# Substitutions in a nanobody designed against ribosomal protein L23/L25

The target is a eukaryotic ribosomal protein L23/L25 N-terminal domain-containing protein.

Target sequence: MKKIEDNDTLVFIVDRRANKQTIKAAVQDLYRVKVAKVNTLNCPRNVKKAYVKLPPDYDTIDVANRIGII

Starting nanobody, numbered sequentially along the chain: EVQLVESGGGLVQPGGSLRLSCAASGVTGPILLMGWFRQAPGKGREFVATHTSTPRVDRTNYADSVKGRFTISRDNAGNSVYLQMNSLRAEDTAVYYCLFIIGSPRPGILGYMYWGQGTQVTVSS

Folding the sequences together gives this model.
């Protein structure tokens, strides 16, 4: 029924060796944003999915524009 | 499968120069960002330099500690990124890691982050 704030979350596929702190640092330093939280999920085939949540005052559209996705 | 291979590290004296290379293979999507991080012994990982290259954005960014001494560049014909390091200092001693972010065609996934294995740079008399 309800998706909530998923538009404030950036999802990446990362190397299994990456930890939460490495992922957070990469996003904060490379995109010039604050990261509120990083959650990770181990997936099959040595794949890790990272859910990078931005603070409520950030706009995911602005972040996407900086890297040219939209 | 994307793989990143770093090279160019080594031992150099203060004031010297090195050029790091990172070659990507198996890339199947647009490369949105290429960059370098470093980690000195006993310290946390530090941002060094990035190059964002998309149809709308062509921008470099450098950590304050390396501005004016390091230059990031890329090979337009291939999937390689370089870091020219000049006027090296002892504090530049670290393992240097390259990072690629590659765009994803899948709904719900912004991109793929790949890291290299690291290459050691040692600046010492």
């Amino acid at each position: 029924m309800k998706k909530i704030e998923d538009n404030d979350t950036l999802v990446f596929i990362v190397d299994r060796r990456a930890n939460k702190q490495t992922i957070k640092a990469a996003v904060q330093d490379l995109y010039r944003v604050k990261v509120a939280k990083v959650n990770t999920l181990n997936c099959p085939r040595n794949v890790k999915k990272a859910y990078v949540k931005l603070p409520p005052d950030y706009d995911t559209i602005d972040v996407a524009n900086r890297i040219g996705i939209i | 499968e994307v793989q990143l291979v770093e090279s160019g590290g080594g031992l150099v004296q203060p004031g010297g120069s090195l050029r790091l290379s990172c070659a990507a293979s198996g890339v199947t999507g647009p490369i949105l960002l290429m960059g370098w991080f470093r980690q000195a012994p006993g310290k946390g990982r530090e941002f060094v330099a990035t190059h964002t290259s998309t149809p709308r954005v062509d921008r470099t960014n450098y950590a304050d500690s390396v501005k004016g001494r390091f230059t990031i560049s890329r090979d337009n014909a291939g999937n390689s990124v370089y870091l020219q390091m000049n006027s090296l200092r002892a504090e530049d001693t670290a393992v240097y890691y390259c990072l690629f972010i590659i765009g994803s065609p899948r709904p719900g996934i912004l991109g793929y982050m790949y890291w290299g294995q690291g290459t050691q740079v040692t600046v010492s008399s």

All structures and effects described here are computed, and none rests on a binding measurement.

(1) The first mutant carries I109->Q in CDR3, and its predicted effect relative to the starting design is negative. The original isoleucine rests against I13 on a strand of the target, whereas the glutamine mutant cannot be placed reliably. A polar amide is probably a poor replacement in this hydrophobic pairing. The starting design remains the current lead.

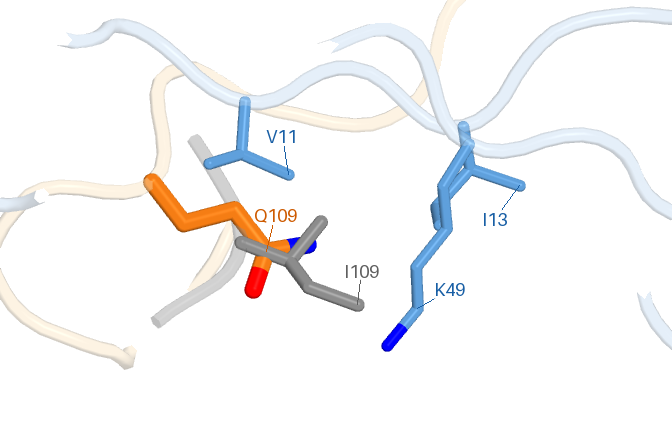
I109->Q near target V11, I13 and K49, with the old side chain in gray, the new one in orange and target residues in blue. Dashes in these pictures mark polar contacts in a single prediction; the text follows the consensus of the predictions, so the two can differ.

(2) G103->R, also in CDR3, has a positive predicted effect. The glycine makes no consistent contact with the target. Arginine lies against target I69, in a loop at the end of the chain, and hydrogen-bonds to its backbone. The gain plausibly comes from a long side chain reaching surface that glycine leaves unused. This mutant becomes the current lead.

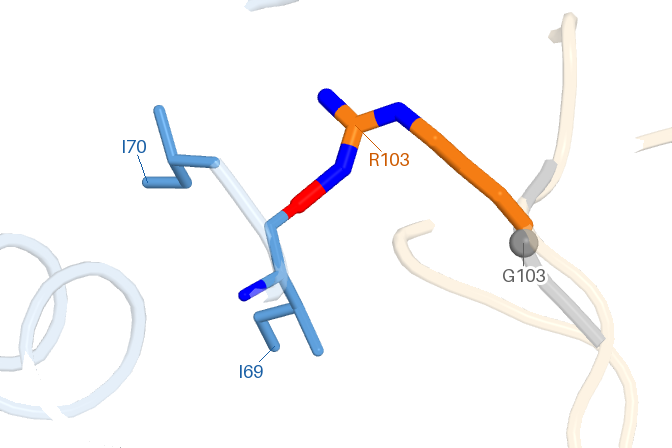
G103->R with target I69 and I70.

(3) For L33->I in CDR1, the predicted effect is neutral. Both side chains touch L30 and Y31 on a target helix. The two isomers have the same size and similar hydrophobicity, and the site appears indifferent to where the chain branches. The current lead keeps L33.

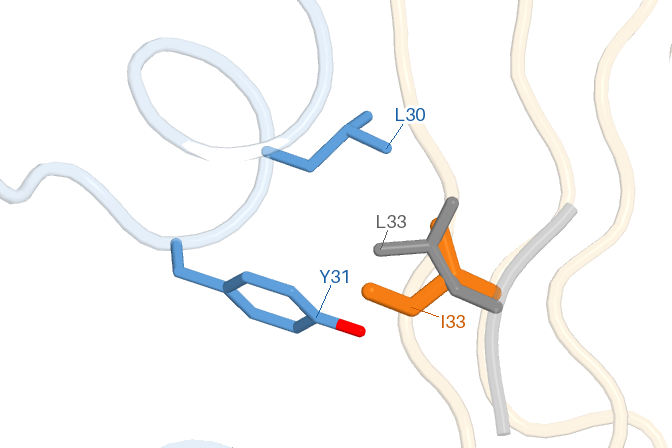
L33->I with target L30 and Y31.

(4) The predicted effect of L99->A, at the base of CDR3, is negative. Leucine contacts target L30, and with alanine the model finds no dependable arrangement of the complex. The shorter side chain may leave a gap against the helix or give the CDR3 loop less support. L99 stays.

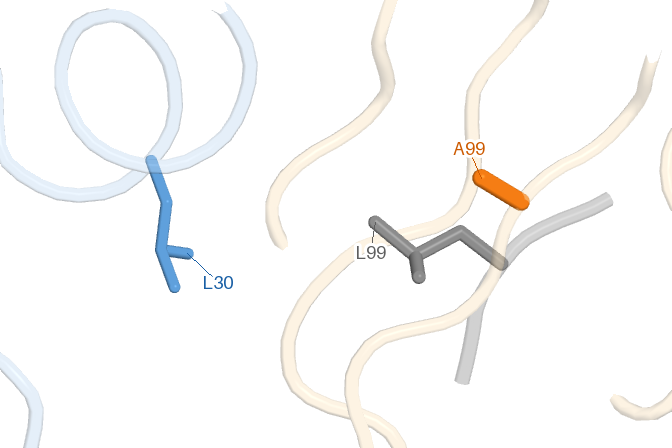
L99->A with target L30.

(5) With G111->S in CDR3, the predicted effect is strongly negative. The glycine forms a main-chain hydrogen bond with target I13, as in the pairing of two β-strands, while the serine mutant has no well-defined binding mode. Glycine fits tight spaces and adopts backbone angles that other residues disfavor, and either property could be needed here. The substitution is discarded.

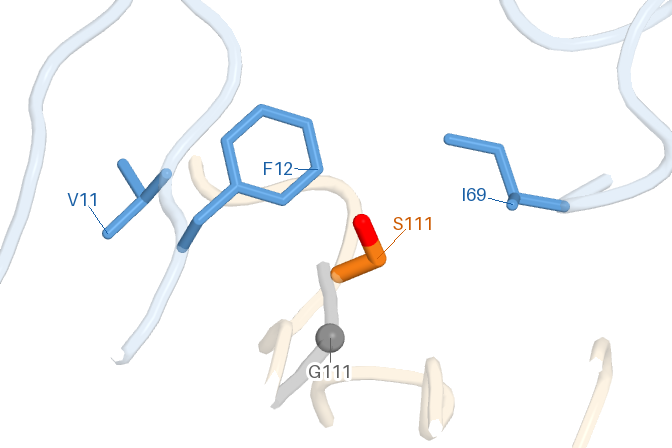
G111->S with target V11, F12 and I69.

(6) G108->W in CDR3 gives a negative predicted effect. The glycine only grazes target V11, and the position of the tryptophan mutant on the target is uncertain. So slight a contact does not explain the loss, although a bulky indole could crowd the loop or restrict its shape. The current lead is unchanged.

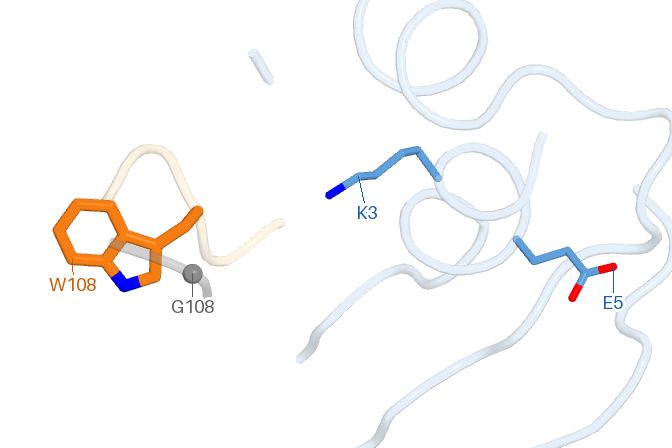
G108->W with target K3 and E5.

(7) The next mutant carries L33->Y in CDR1, and the predicted effect is positive. Leucine touches target L30 and Y31. Tyrosine keeps L30, gives up Y31, extends along the helix to A26 and D29, and hydrogen-bonds to D29. A ring bearing a hydroxyl seems well matched to this partly nonpolar, partly acidic surface.

Nearby binder residues also adjust. T50 trades its contact with target L30 for a hydrogen bond to D29, T52 reaches target L30, and F37 meets target T22. Binder F47 loses target D29, and binder T54 loses target G68. These changes may share in the gain. Y33 joins R103 in the current lead.

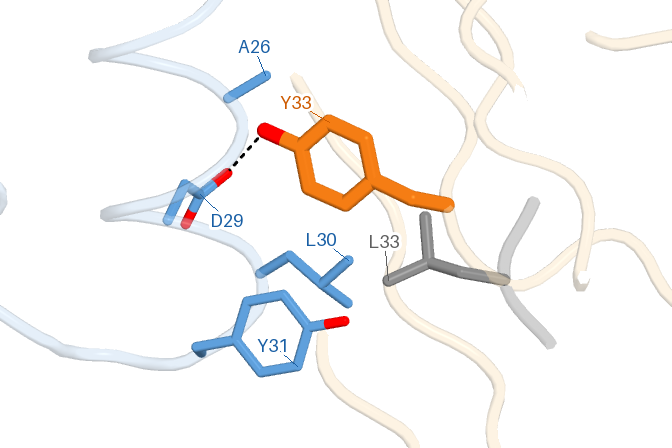
L33->Y with target A26, D29, L30 and Y31.

(8) M113->K in CDR3 is predicted to have a strongly negative effect. Methionine sits among target F12, V14 and I23, and its backbone hydrogen-bonds to those of target I13 and D15. No reliable complex emerges with lysine. Although the two side chains are similarly long and flexible, lysine would bring a charge into a hydrophobic patch, which is the likely cost. M113 is retained.

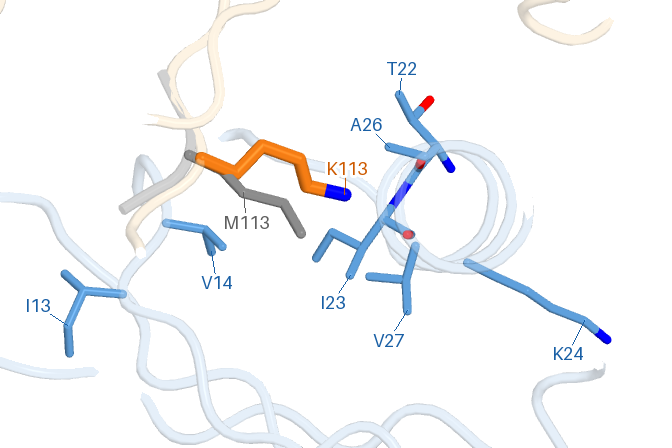
M113->K, with the mutant laid onto the earlier design's pose, near target I13, V14, I23 and V27.

(9) Y112->H in CDR3 makes no appreciable predicted difference. Histidine lies against target I13, as tyrosine does. Either ring apparently covers this residue adequately, and the tyrosine hydroxyl seems unnecessary. The current lead keeps Y112.

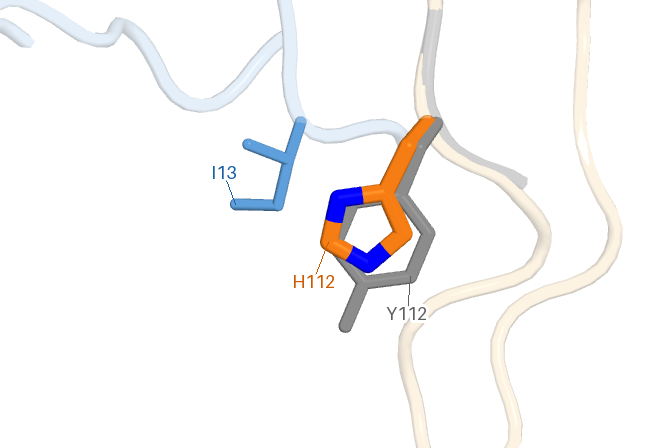
Y112->H with target I13.

(10) For T54->D in CDR2, the predicted effect is neutral. Threonine touches target I67 and hydrogen-bonds to its backbone, whereas aspartate makes no persistent contact. Binder R56 also loses its contact with target G68, and binder R103 its hydrogen bond to target I69, while binder L110 gains a contact with target I67. These losses do not account for the unchanged outcome, which suggests that the interactions involved contribute little or are offset. The substitution is not adopted.

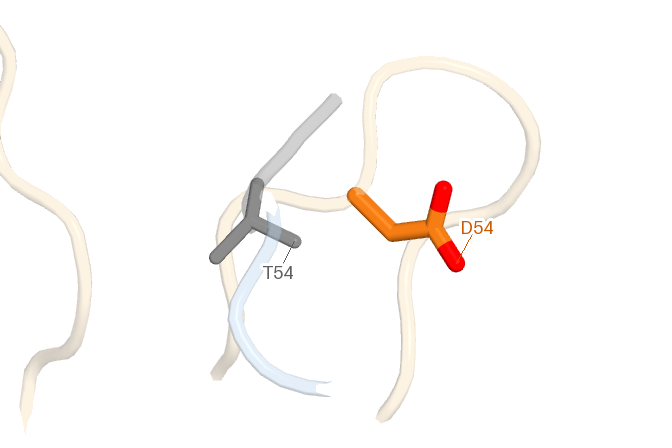
T54->D, with the old binder laid onto the new pose and no target residue close enough to be drawn.

(11) The predicted effect of R103->K in CDR3 is also neutral. Arginine hydrogen-bonds to the backbone of target I69 in the current lead. Lysine rests against I69 without that bond, and binder T54 gains a contact with the same residue. The advantage over glycine therefore seems to lie in a long, basic side chain more than in one particular hydrogen bond. R103 stays.

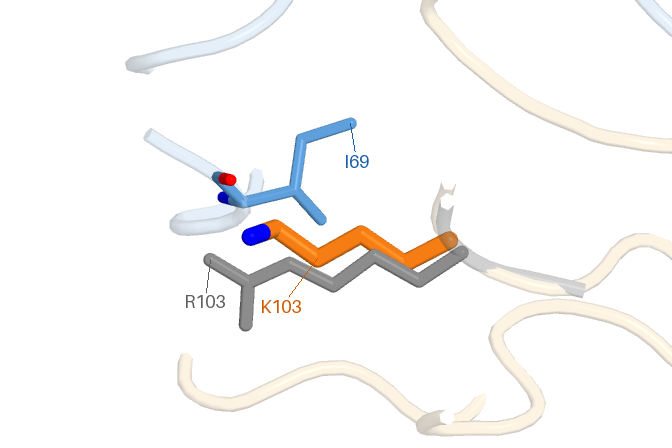
R103->K with target I69.

(12) T50->H in CDR2 produces a strongly negative predicted effect. Threonine hydrogen-bonds to target D29, but histidine lacks this bond and presses against target L30. Binder F47 regains target D29, while three contacts disappear: binder Y33 with target A26, binder F37 with target T22, and binder T52 with target L30. The larger ring appears to undo much of the arrangement that came with Y33, so both size and the lost bond may matter. The current lead retains T50.

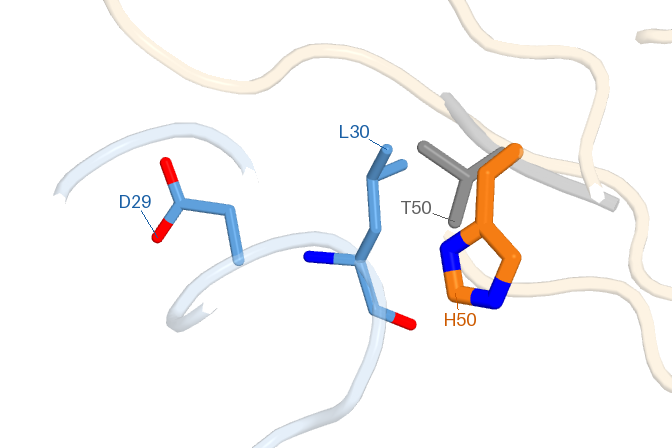
T50->H, with the old binder laid onto the new pose, near target D29 and L30.

(13) With R56->L in CDR2, the predicted effect is negligible. Both residues lie against target I67 and G68, but only arginine hydrogen-bonds to the backbone of target N65. Nonpolar contact, which leucine and the stem of arginine can both supply, appears sufficient here. The substitution is not carried forward.

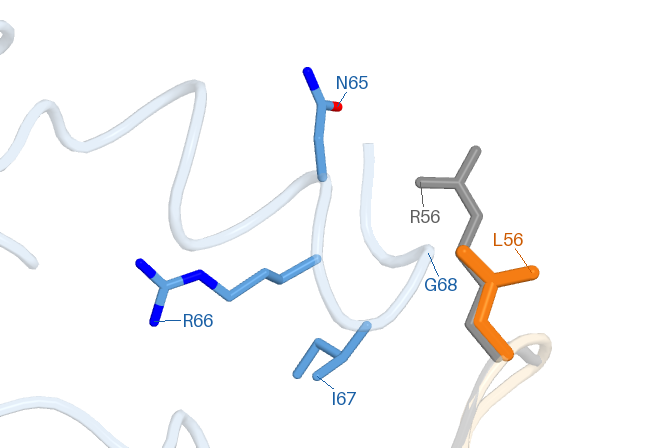
R56->L with target N65, R66, I67 and G68.

(14) M113->L in CDR3 is neutral in its predicted effect. Leucine preserves the main-chain hydrogen bonds to target I13 and D15 and the contacts with V14 and I23, losing only F12. Together with the lysine mutant, this suggests that the position needs a hydrophobic side chain but can accept more than one shape. M113 remains in the current lead.

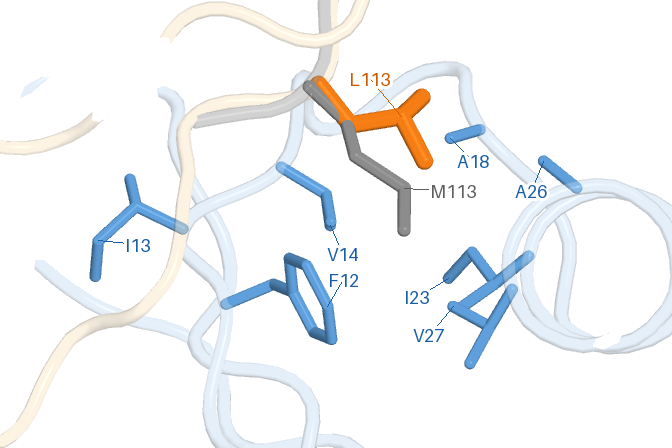
M113->L with target F12, I13, V14 and I23.

(15) For L110->T in CDR3, the predicted effect is strongly positive. Leucine contacts target L10, F12, Y31 and I69 and forms a main-chain hydrogen bond with V11. Threonine keeps that bond and the L10 and F12 contacts, and gives up Y31 and I69. It also lies against V11 and adds a side-chain hydrogen bond to the V11 backbone.

Binder G111 gains its own main-chain bond to target V11, while binder M113 loses its bond to target D15 and binder T52 its contact with target L30. Threonine is β-branched and favors extended backbones, so closer strand pairing around V11 is a plausible source of the gain, despite the smaller hydrophobic surface. This mutant becomes the current lead.

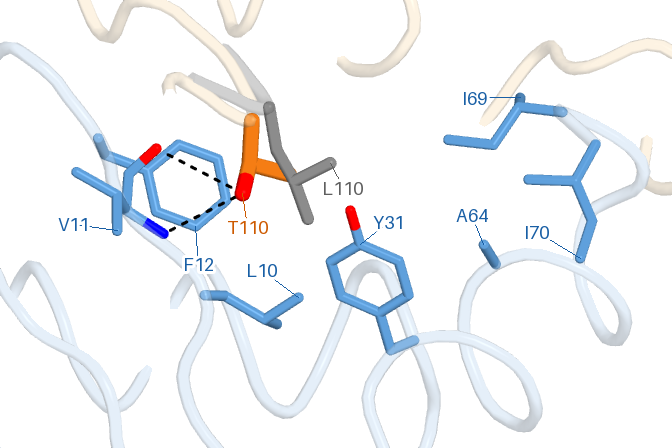
L110->T with target L10, V11, F12, Y31 and I69.

(16) Y33->A in CDR1 has a negative predicted effect. Tyrosine covers target A26, D29 and L30 and hydrogen-bonds to D29, whereas alanine touches only target Y31, and the binder shifts on the target. Binder T50 loses its bond to target D29, and binder T54 loses both its contact and its bond with target I67. New contacts, from binder L32 to target G68 and I69 and from binder F47 to target D29, evidently do not compensate. The tyrosine thus seems to help position the nanobody as a whole, and it is retained.

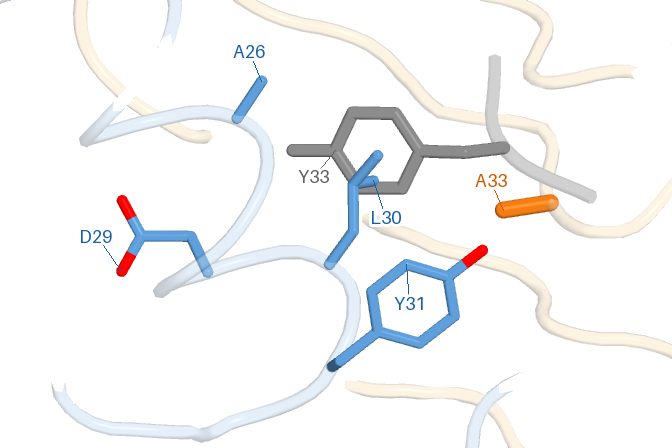
Y33->A with target A26, D29, L30 and Y31.

The best design is mutant 15, which carries L33->Y + G103->R + L110->T. It is predicted to be far better than the starting design, and its interface is modelled with confidence.

Final sequence: EVQLVESGGGLVQPGGSLRLSCAASGVTGPILYMGWFRQAPGKGREFVATHTSTPRVDRTNYADSVKGRFTISRDNAGNSVYLQMNSLRAEDTAVYYCLFIIRSPRPGITGYMYWGQGTQVTVSS

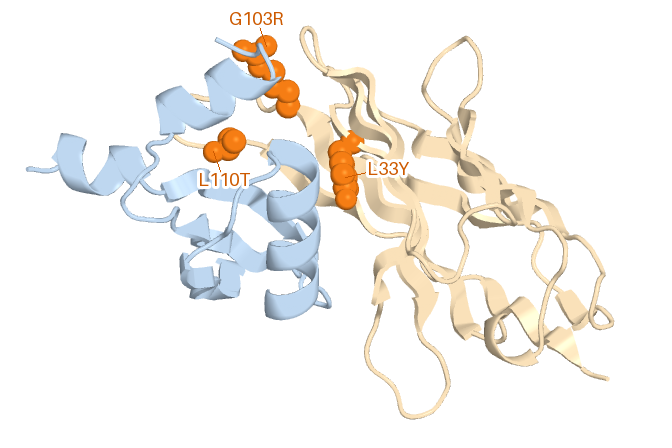
The final complex, with the target in pale blue, the binder in pale orange and the side chains that differ from the start as orange spheres.

Against this target, the predictions favor a CDR3 that pairs with the strand at V11 to I13 through backbone hydrogen bonds. On the binder, this means threonine at 110, whose hydroxyl also bonds to the target backbone, and glycine at 111. Hydrophobic side chains flank this pair: isoleucine at 109 and a ring at 112 cover target I13, and methionine or leucine at 113 meets target V14 and I23.

At the target helix bearing A26, D29 and L30, the predictions favor tyrosine at binder position 33 and a small threonine at 50, both hydrogen-bonded to D29, with leucine kept at 99. Near the end of the target chain, arginine or lysine at binder position 103 usefully reaches I69, while binder positions 54 and 56 tolerate the changes tried.

The binder changes to avoid, according to the predictions, are a charge at 113, a polar amide at 109, larger residues at 50, 108 and 111, and truncation to alanine at 33 or 99. The largest predicted losses come from altering positions 50 and 111 and from placing lysine at 113.